# A minibinder against a carboxymuconolactone decarboxylase family protein

The target is a carboxymuconolactone decarboxylase family protein from Enterobacterales.

Target sequence: MGYRLNYGRTSPDGVLAFCEVDAYLNQSDLEETLIDLVYLRVSQLNGCAYCTDLHIRMLTKDGLNAGKLAMVQVWAFTEGLFSPKEKAALAWAEHITLIHNATLRHEQAPNLSEFFTDKELCDLTLAIGLMNAYNRLAVSFRNAPHAATECQNCL

Starting binder: SVFSLEEALYFFILGMRFIAKVAKKLGDPESPLAQKTKKRAKALARKALKDEDDDAMKKLFEALLKYGEETGEENADDAKEFRAGLKRAN

Modelled complex:
């Protein structure tokens, strides 16, 4: 059941605290594009239209190839579009986002030590957790995507 | 209101990333200027979100652009977005 609650107006300090975690991550050793790719994949998995639109816009601004951007949702079935490190991060994003499924099925966690230090893996996991939390706010309160707002005159 | 709440959030996220990236690039991630700018940006973003306040958005863009000028980053891609946002606010 959908309804609107303006969580930015209602709990501005909490929402802004999430943004400060993002700023921490963007000062870390993780590349901004890798973080934004992971944010996009998490948002797709959670069905968050607002967060999906936001991270598509950020990746486009960073110059990500349009074909690569379109294929994020099927990254595992692509060849030559994502580096091994990018594929590892996207696999981790799916594993953590769907942790309840992995736990119930006794699935092994992916081994990421080839691509990430302990600090980087922890920070990547923080990024995934942050986006899952943000997705739940946006999905629960049914915010419109930014692209729909920009296309007001198309109707 | 000129700016949606989604747009206000977008520009705040972009602004916080800009402040942080510039401070790191200059070798001083704990820069007093960066910290002061973050504090002011957060206060302005809070007002913009809570009150749907276009004047707070205008002041946010002005604070971010001033930081860009003071750090030599006035021509960064992010600064171009803030100038476009300021034009919309005026």
């Amino acid at each position: 059941m959908g309804y609107r609650l303006n969580y930015g107006r209602t709990s501005p300090d909490g929402v802004l605290a999430f943004c400060e975690v993002d700023a921490y991550l963007n000062q870390s050793d993780l590349e901004e594009t890798l973080i934004d790719l992971v944010y996009l994949r998490v948002s797709q998995l959670n069905g968050c239209a607002y967060c999906t639109d936001l991270h598509i816009r950020m990746l486009t601004k960073d110059g990500l190839n349009a074909g690569k951007l379109a294929m994020v949702q099927v990254w595992a079935f692509t060849e030559g579009l994502f580096s091994p490190k990018e594929k590892a991060a996207l696999a981790w994003a799916e594993h953590i986002t769907l942790i309840h499924n992995a736990t119930l099925r006794h699935e092994q966690a992916p081994n990421l030590s080839e691509f990430f230090t302990d600090k980087e893996l922890c920070d990547l996991t923080l990024a995934i957790g942050l986006m899952n939390a943000y997705n739940r706010l946006a999905v629960s309160f049914r915010n419109a995507p930014h692209a729909a707002t920009e296309c007001q005159n198309c109707l | 209101s000129v700016f949606s709440l989604e747009e206000a959030l977008y520009f705040f996220i972009l602004g916080m990333r800009f402040i942080a990236k510039v401070a790191k690039k200059l070798g001083d991630p704990e820069s007093p200027l960066a910290q002061k700018t973050k504090k002011r940006a957060k206060a302005l973003a809070r007002k913009a979100l809570k009150d749907e306040d276009d004047d707070a958005m205008k002041k946010l863009f002005e604070a971010l652009l001033k930081y860009g000028e003071e750090t030599g980053e006035e021509n960064a891609d992010d600064a171009k977005e803030f100038r476009a946002g300021l034009k919309r606010a005026n």

All structures and changes in binding described here are computed predictions, not measurements.

## The target-facing side of helix 1

The first variant changes binder Glu6 to Leu and Lys24 to Tyr. Glu6 rests against target Tyr50, while Lys24 hydrogen-bonds to the backbone of target Gln27 and Ser28. The variant ranks worse than the starting design, which remains the current lead. Leu6 still meets Tyr50, but Tyr24 only grazes Gln27. The lost hydrogen bonds are a plausible cause, although either edit could contribute.

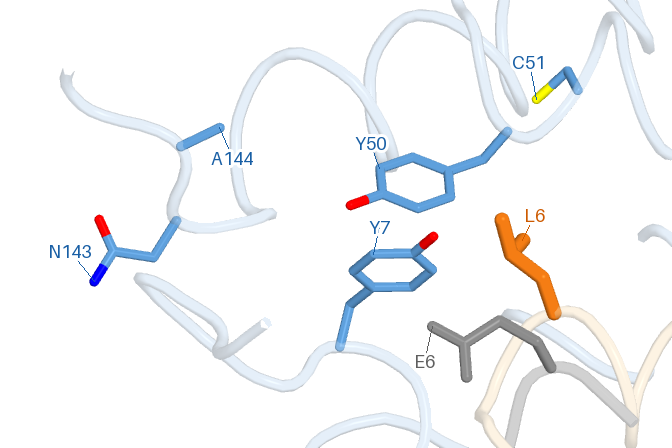
Glu6 to Leu near target Tyr50, Asn143 and Ala144, with the old side chain gray, the new one orange and target residues blue. Only one of the repeated predictions is pictured each time, with dashes for its possible hydrogen bonds; only those that persist from model to model count as bonds in the text.

Arg17 to Leu replaces a binder residue that forms salt bridges with target Asp22, Glu32 and Asp36 and touches Asn26. The result is a large predicted loss. Leucine reaches only target Ala23 and Asn26, and binder Tyr10 and Leu14 lose their packing as well. A short hydrocarbon side chain probably leaves the acidic cluster without the positive partner it needs.

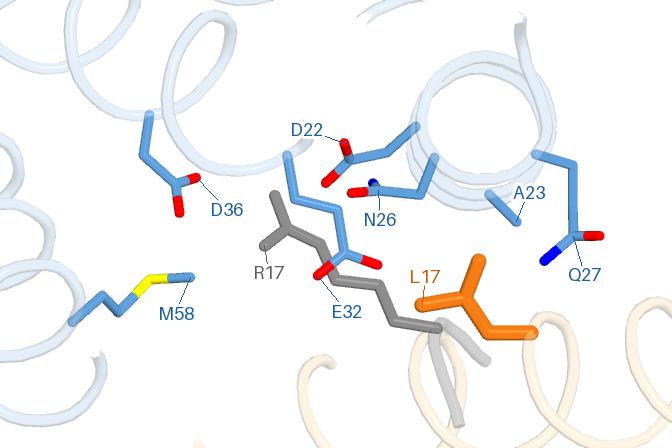
Arg17 to Leu among target Asp22, Asn26, Glu32 and Asp36.

One turn along the helix, Lys21 to Gly removes another binder side chain that pairs with target Glu32. Predicted binding is essentially unchanged, and the edit is not kept. Glycine makes no lasting contact, so this salt bridge seems dispensable, perhaps because Arg17 already engages the same glutamate.

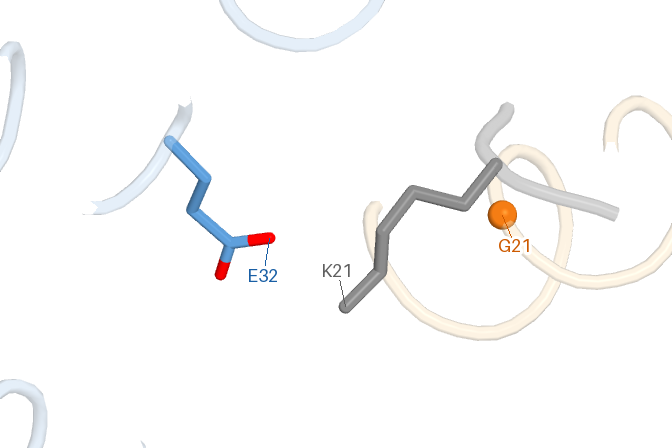
Lys21 to Gly beside target Glu32.

## Helices 1 and 2 along the target's N-terminal stretch

Met16 to Leu in binder helix 1 comes together with Lys42 to Leu in helix 2. The methionine brushes target Glu20 and Ala23, while the lysine lies against target Leu16 and forms a salt bridge with Glu20. The pair is predicted to improve binding, and this variant becomes the current lead. Binder Leu16 now packs against target Cys19 and Glu20, Leu42 touches Glu20, and binder Lys38 takes over the salt bridge. Helix-favoring leucines may fit better while the charge pairing survives, but neither edit can be credited alone.

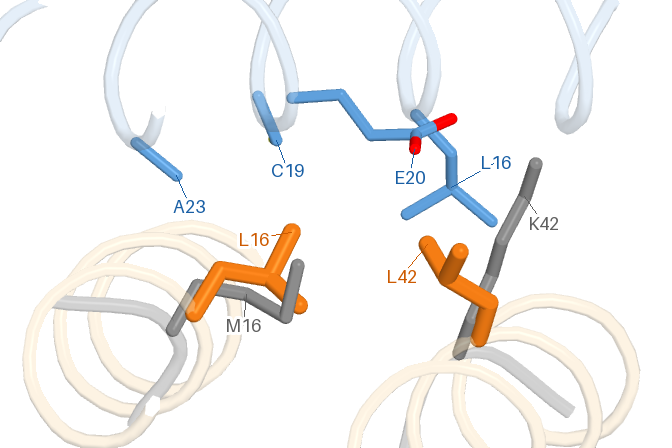
Met16 to Leu and Lys42 to Leu, with target Leu16, Cys19, Glu20 and Ala23.

The next variant changes binder Leu5 to Trp and Ala76 to Asp. Leu5 touches target Tyr7, whereas Ala76 sits in a loop with no stable target contact. It ranks about level with the current lead, which stays. Tryptophan spreads over target Asn6 through Arg9 and Asn143, and hydrogen-bonds to Asn6. The contacts do not explain why this broader footprint brings no net benefit.

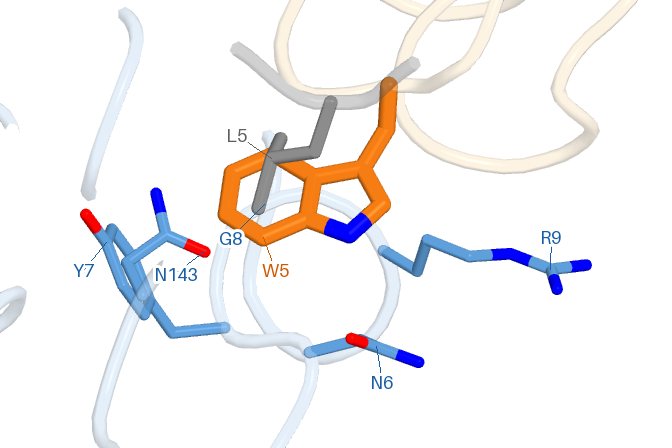
Leu5 to Trp beside target Asn6, Tyr7, Gly8, Arg9 and Asn143.

In binder helix 2, Lys38 to Tyr is paired with Ala45 to His. Lys38 holds the salt bridge to target Glu20, and Ala45 sits against target Leu16. This variant ranks far worse. Tyr38 hydrogen-bonds to Glu20 and reaches target Ala23, and His45 still touches Leu16, but binder Ala20 loses its backbone hydrogen bond to target Gln27. The lost charge pair, crowding at position 45, or both may be responsible.

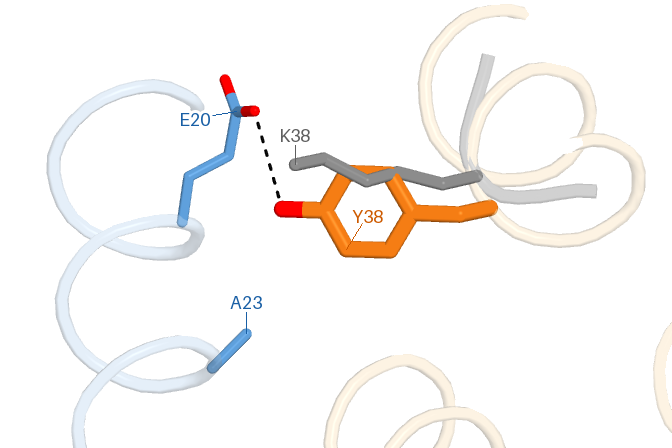
Lys38 to Tyr near target Glu20 and Ala23.

Leu49 to Ile alters a helix 2 residue that covers target Gly8, Pro12 and Leu16. The edit is predicted to impair binding. Isoleucine keeps those partners, yet binder Ala20 and Lys24 lose contacts with target Gln27. Branching closer to the backbone may suit the helix less well or shift how the binder sits.

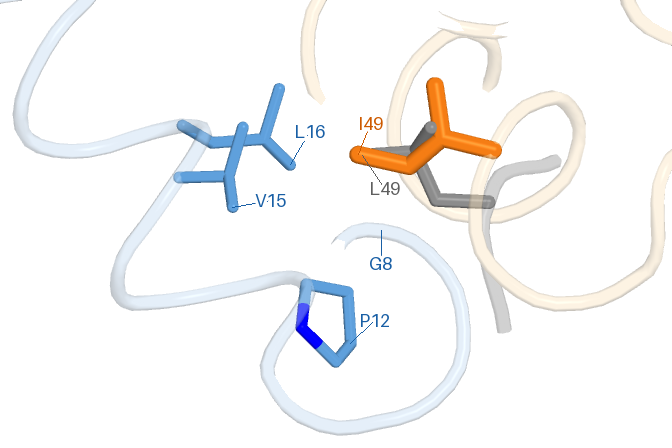
Leu49 to Ile with target Gly8, Pro12, Val15 and Leu16.

## Helix 4 and the rim of the interface

Glu7 to Ala in binder helix 1 accompanies Asp77 to Ser in helix 4. Glu7 has no persistent partner on the target, and Asp77 only skims target Lys61. A predicted gain makes this variant the current lead. Ser77 hydrogen-bonds to target Lys61 and Asp62, while Ala7 lightly touches target Glu150. Both edits remove negative charge near a target carboxylate, so reduced repulsion may help alongside the new bonds; their separate shares are unknown.

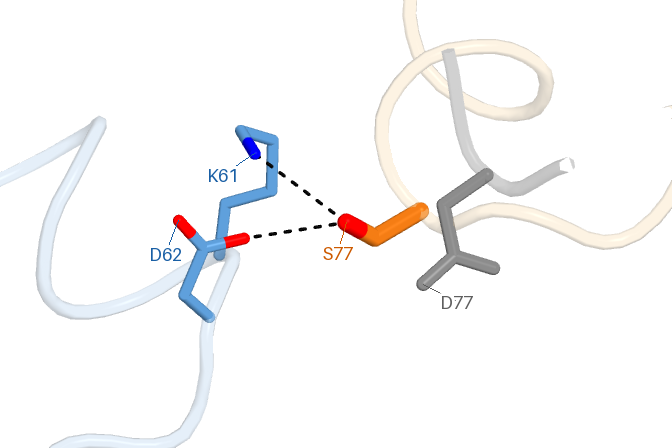
Asp77 to Ser beside target Lys61 and Asp62.

Leu5 to Arg and Lys24 to Arg alter opposite ends of binder helix 1. Leu5 contacts target Asn6 and Tyr7, and Lys24 bonds to the backbone of target Gln27 and Ser28. Together they bring a large predicted loss. Arg24 preserves those bonds and adds a salt bridge to target Asp29, whereas Arg5 leaves Tyr7 and approaches target Arg9. Repulsion between these positive charges is a likely cause, though a cost at position 24 cannot be excluded.

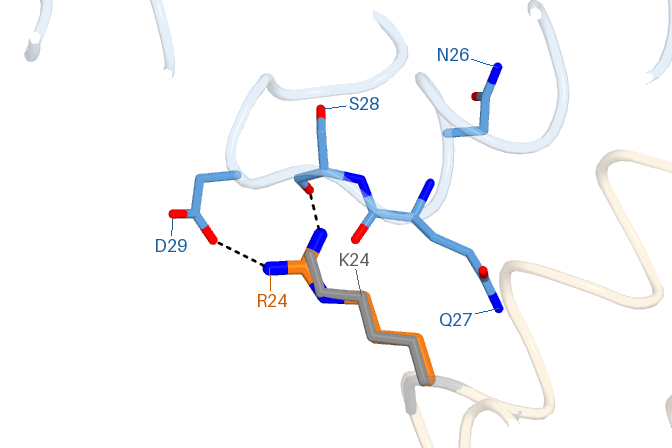
Lys24 to Arg with target Asn26, Gln27, Ser28 and Asp29.

Another variant combines binder Met57 to Leu with Arg88 to Lys. Met57, in helix 3, does not engage the target, while Arg88, in helix 4, pairs with target Glu150. The ranking hardly moves, and neither edit is retained. Neither new residue holds a target contact, suggesting that the bridge to Glu150 contributes little.

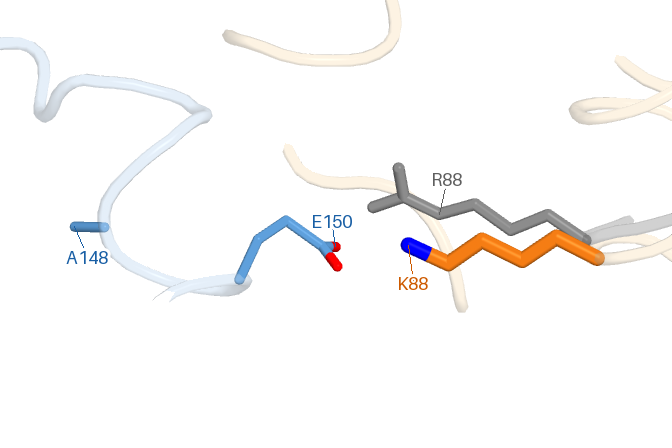
Arg88 to Lys near target Ala148 and Glu150.

Binder Leu26 to Gln, at a helix 1 position without a regular target partner, is combined with Lys38 to Arg, at the bridge to target Glu20. Predicted binding stays about the same, so the current lead stands. Neither replacement settles against the target. The Lys38 bridge thus appears expendable, making its loss alone an unlikely explanation for the Tyr38 and His45 result.

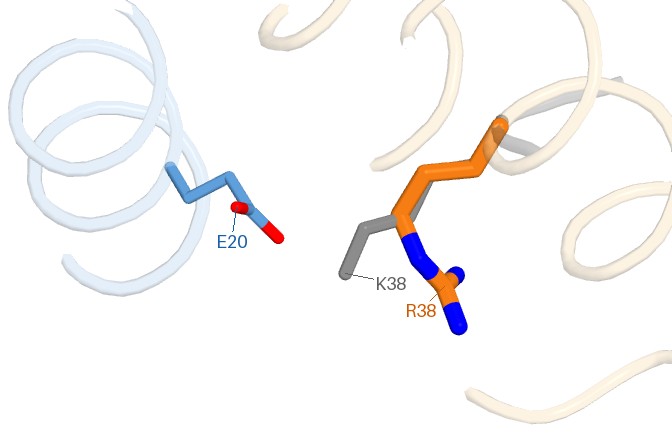
Lys38 to Arg beside target Glu20.

## The central face and its flanks

Phe12 to Ile changes a helix 1 residue in only glancing contact with target Leu16 and Cys19. The variant ranks better and becomes the current lead. Isoleucine touches the same residues just as lightly, and some contacts elsewhere disappear, including that of binder Leu16 with target Cys19. The contacts do not account for the predicted gain.

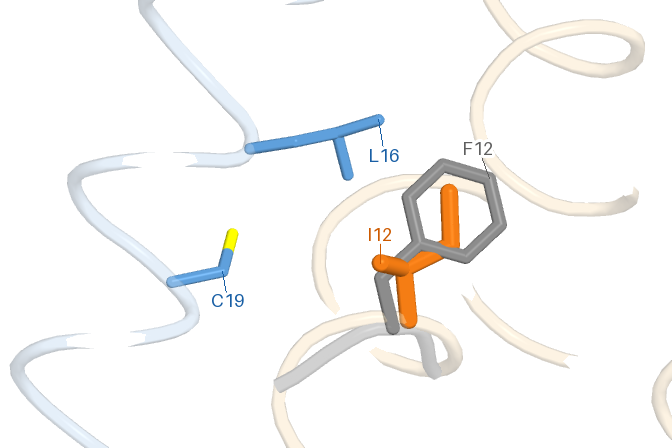
Phe12 to Ile near target Leu16 and Cys19.

On the helix 4 flank, Ser77 to Arg replaces the serine that hydrogen-bonds to target Lys61 and Asp62. There is no clear predicted gain or loss, and serine stays. Arginine lies against both residues and bonds to the Asp62 backbone, so one set of polar contacts apparently substitutes for another.

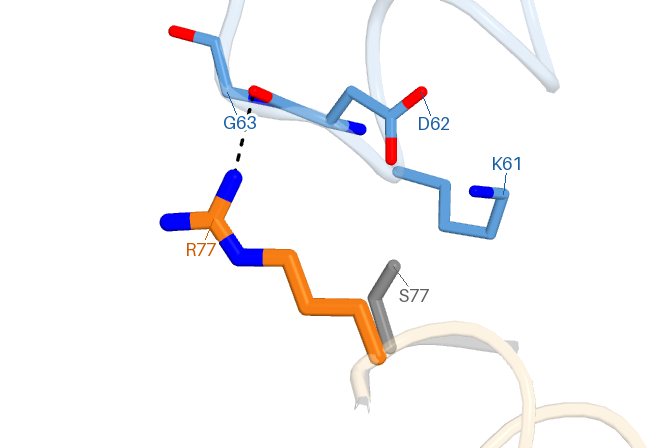
Ser77 to Arg with target Lys61, Asp62 and Gly63.

Lys38 to His changes the binder's salt-bridge partner for target Glu20. It ranks on a par with the current lead and is not adopted. Histidine packs against Glu20 and hydrogen-bonds to it. This tolerance hints that the earlier large predicted loss arose from tyrosine's bulk or from His45.

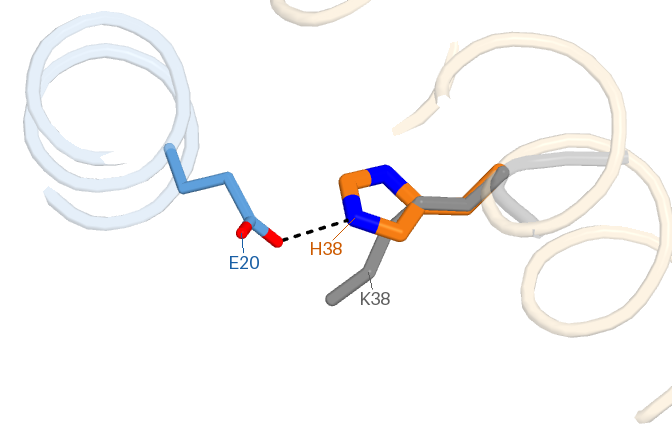
Lys38 to His beside target Glu20.

Binder Leu5 to Pro is paired with Arg88 to Asp. Leu5 rests on target Asn6 and Tyr7, and Arg88 bridges to target Glu150. The predicted effect is neutral, leaving the current lead in place. Proline keeps only the Asn6 contact, and Asp88 finds no stable partner. Proline is probably tolerated because it lies near the start of the helix, where its missing amide hydrogen matters little.

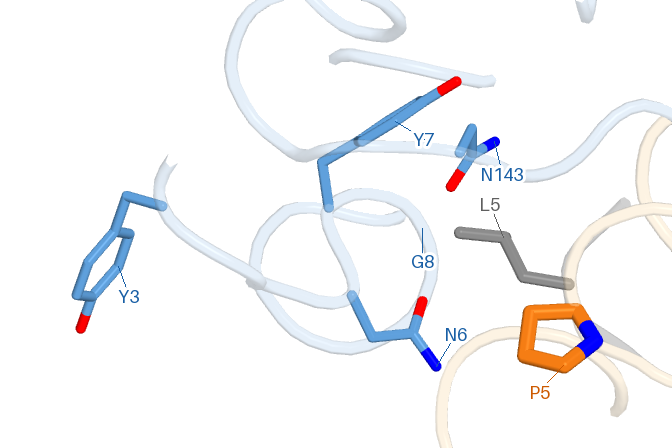
Leu5 to Pro near target Tyr3, Asn6, Tyr7 and Asn143.

## The interface as a whole

The best design carries Glu7 to Ala, Phe12 to Ile, Met16 to Leu, Lys42 to Leu and Asp77 to Ser. It ranks far better than the start, and its interface is modelled with confidence.

Final binder: SVFSLEAALYFIILGLRFIAKVAKKLGDPESPLAQKTKKRALALARKALKDEDDDAMKKLFEALLKYGEETGEENASDAKEFRAGLKRAN

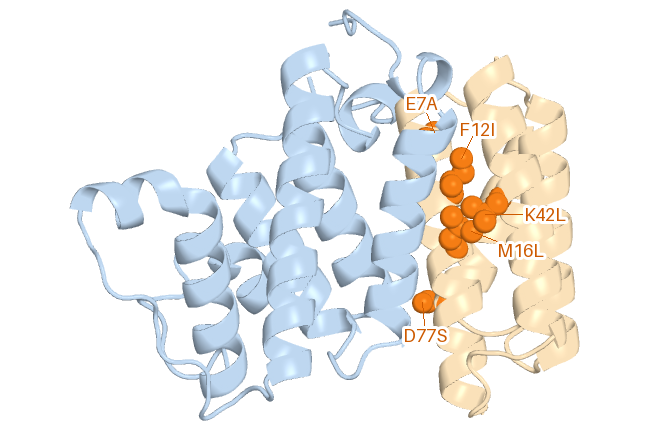
The final complex, with the target pale blue, the binder pale orange and side chains that differ from the start as orange spheres.

The predictions most clearly favor arginine at binder position 17, facing target Asp22, Glu32 and Asp36. Along the target helix bearing Leu16 and Glu20, they favor aliphatic binder side chains: isoleucine at 12, leucines at 16 and 42 as a pair, and leucine over isoleucine at 49. Near target Lys61 and Asp62, position 77 suits a hydrogen-bond donor, either serine or arginine, judged with alanine at 7.

The salt bridges from binder positions 21, 38 and 88 appear optional, and position 5 accepts several nonpolar shapes. The main thing to avoid is stripping the charge from position 17. On the less certain evidence of paired edits, the predictions also favor keeping Lys24, keeping position 45 small, and avoiding tyrosine at 38 or a positive charge beside target Arg9.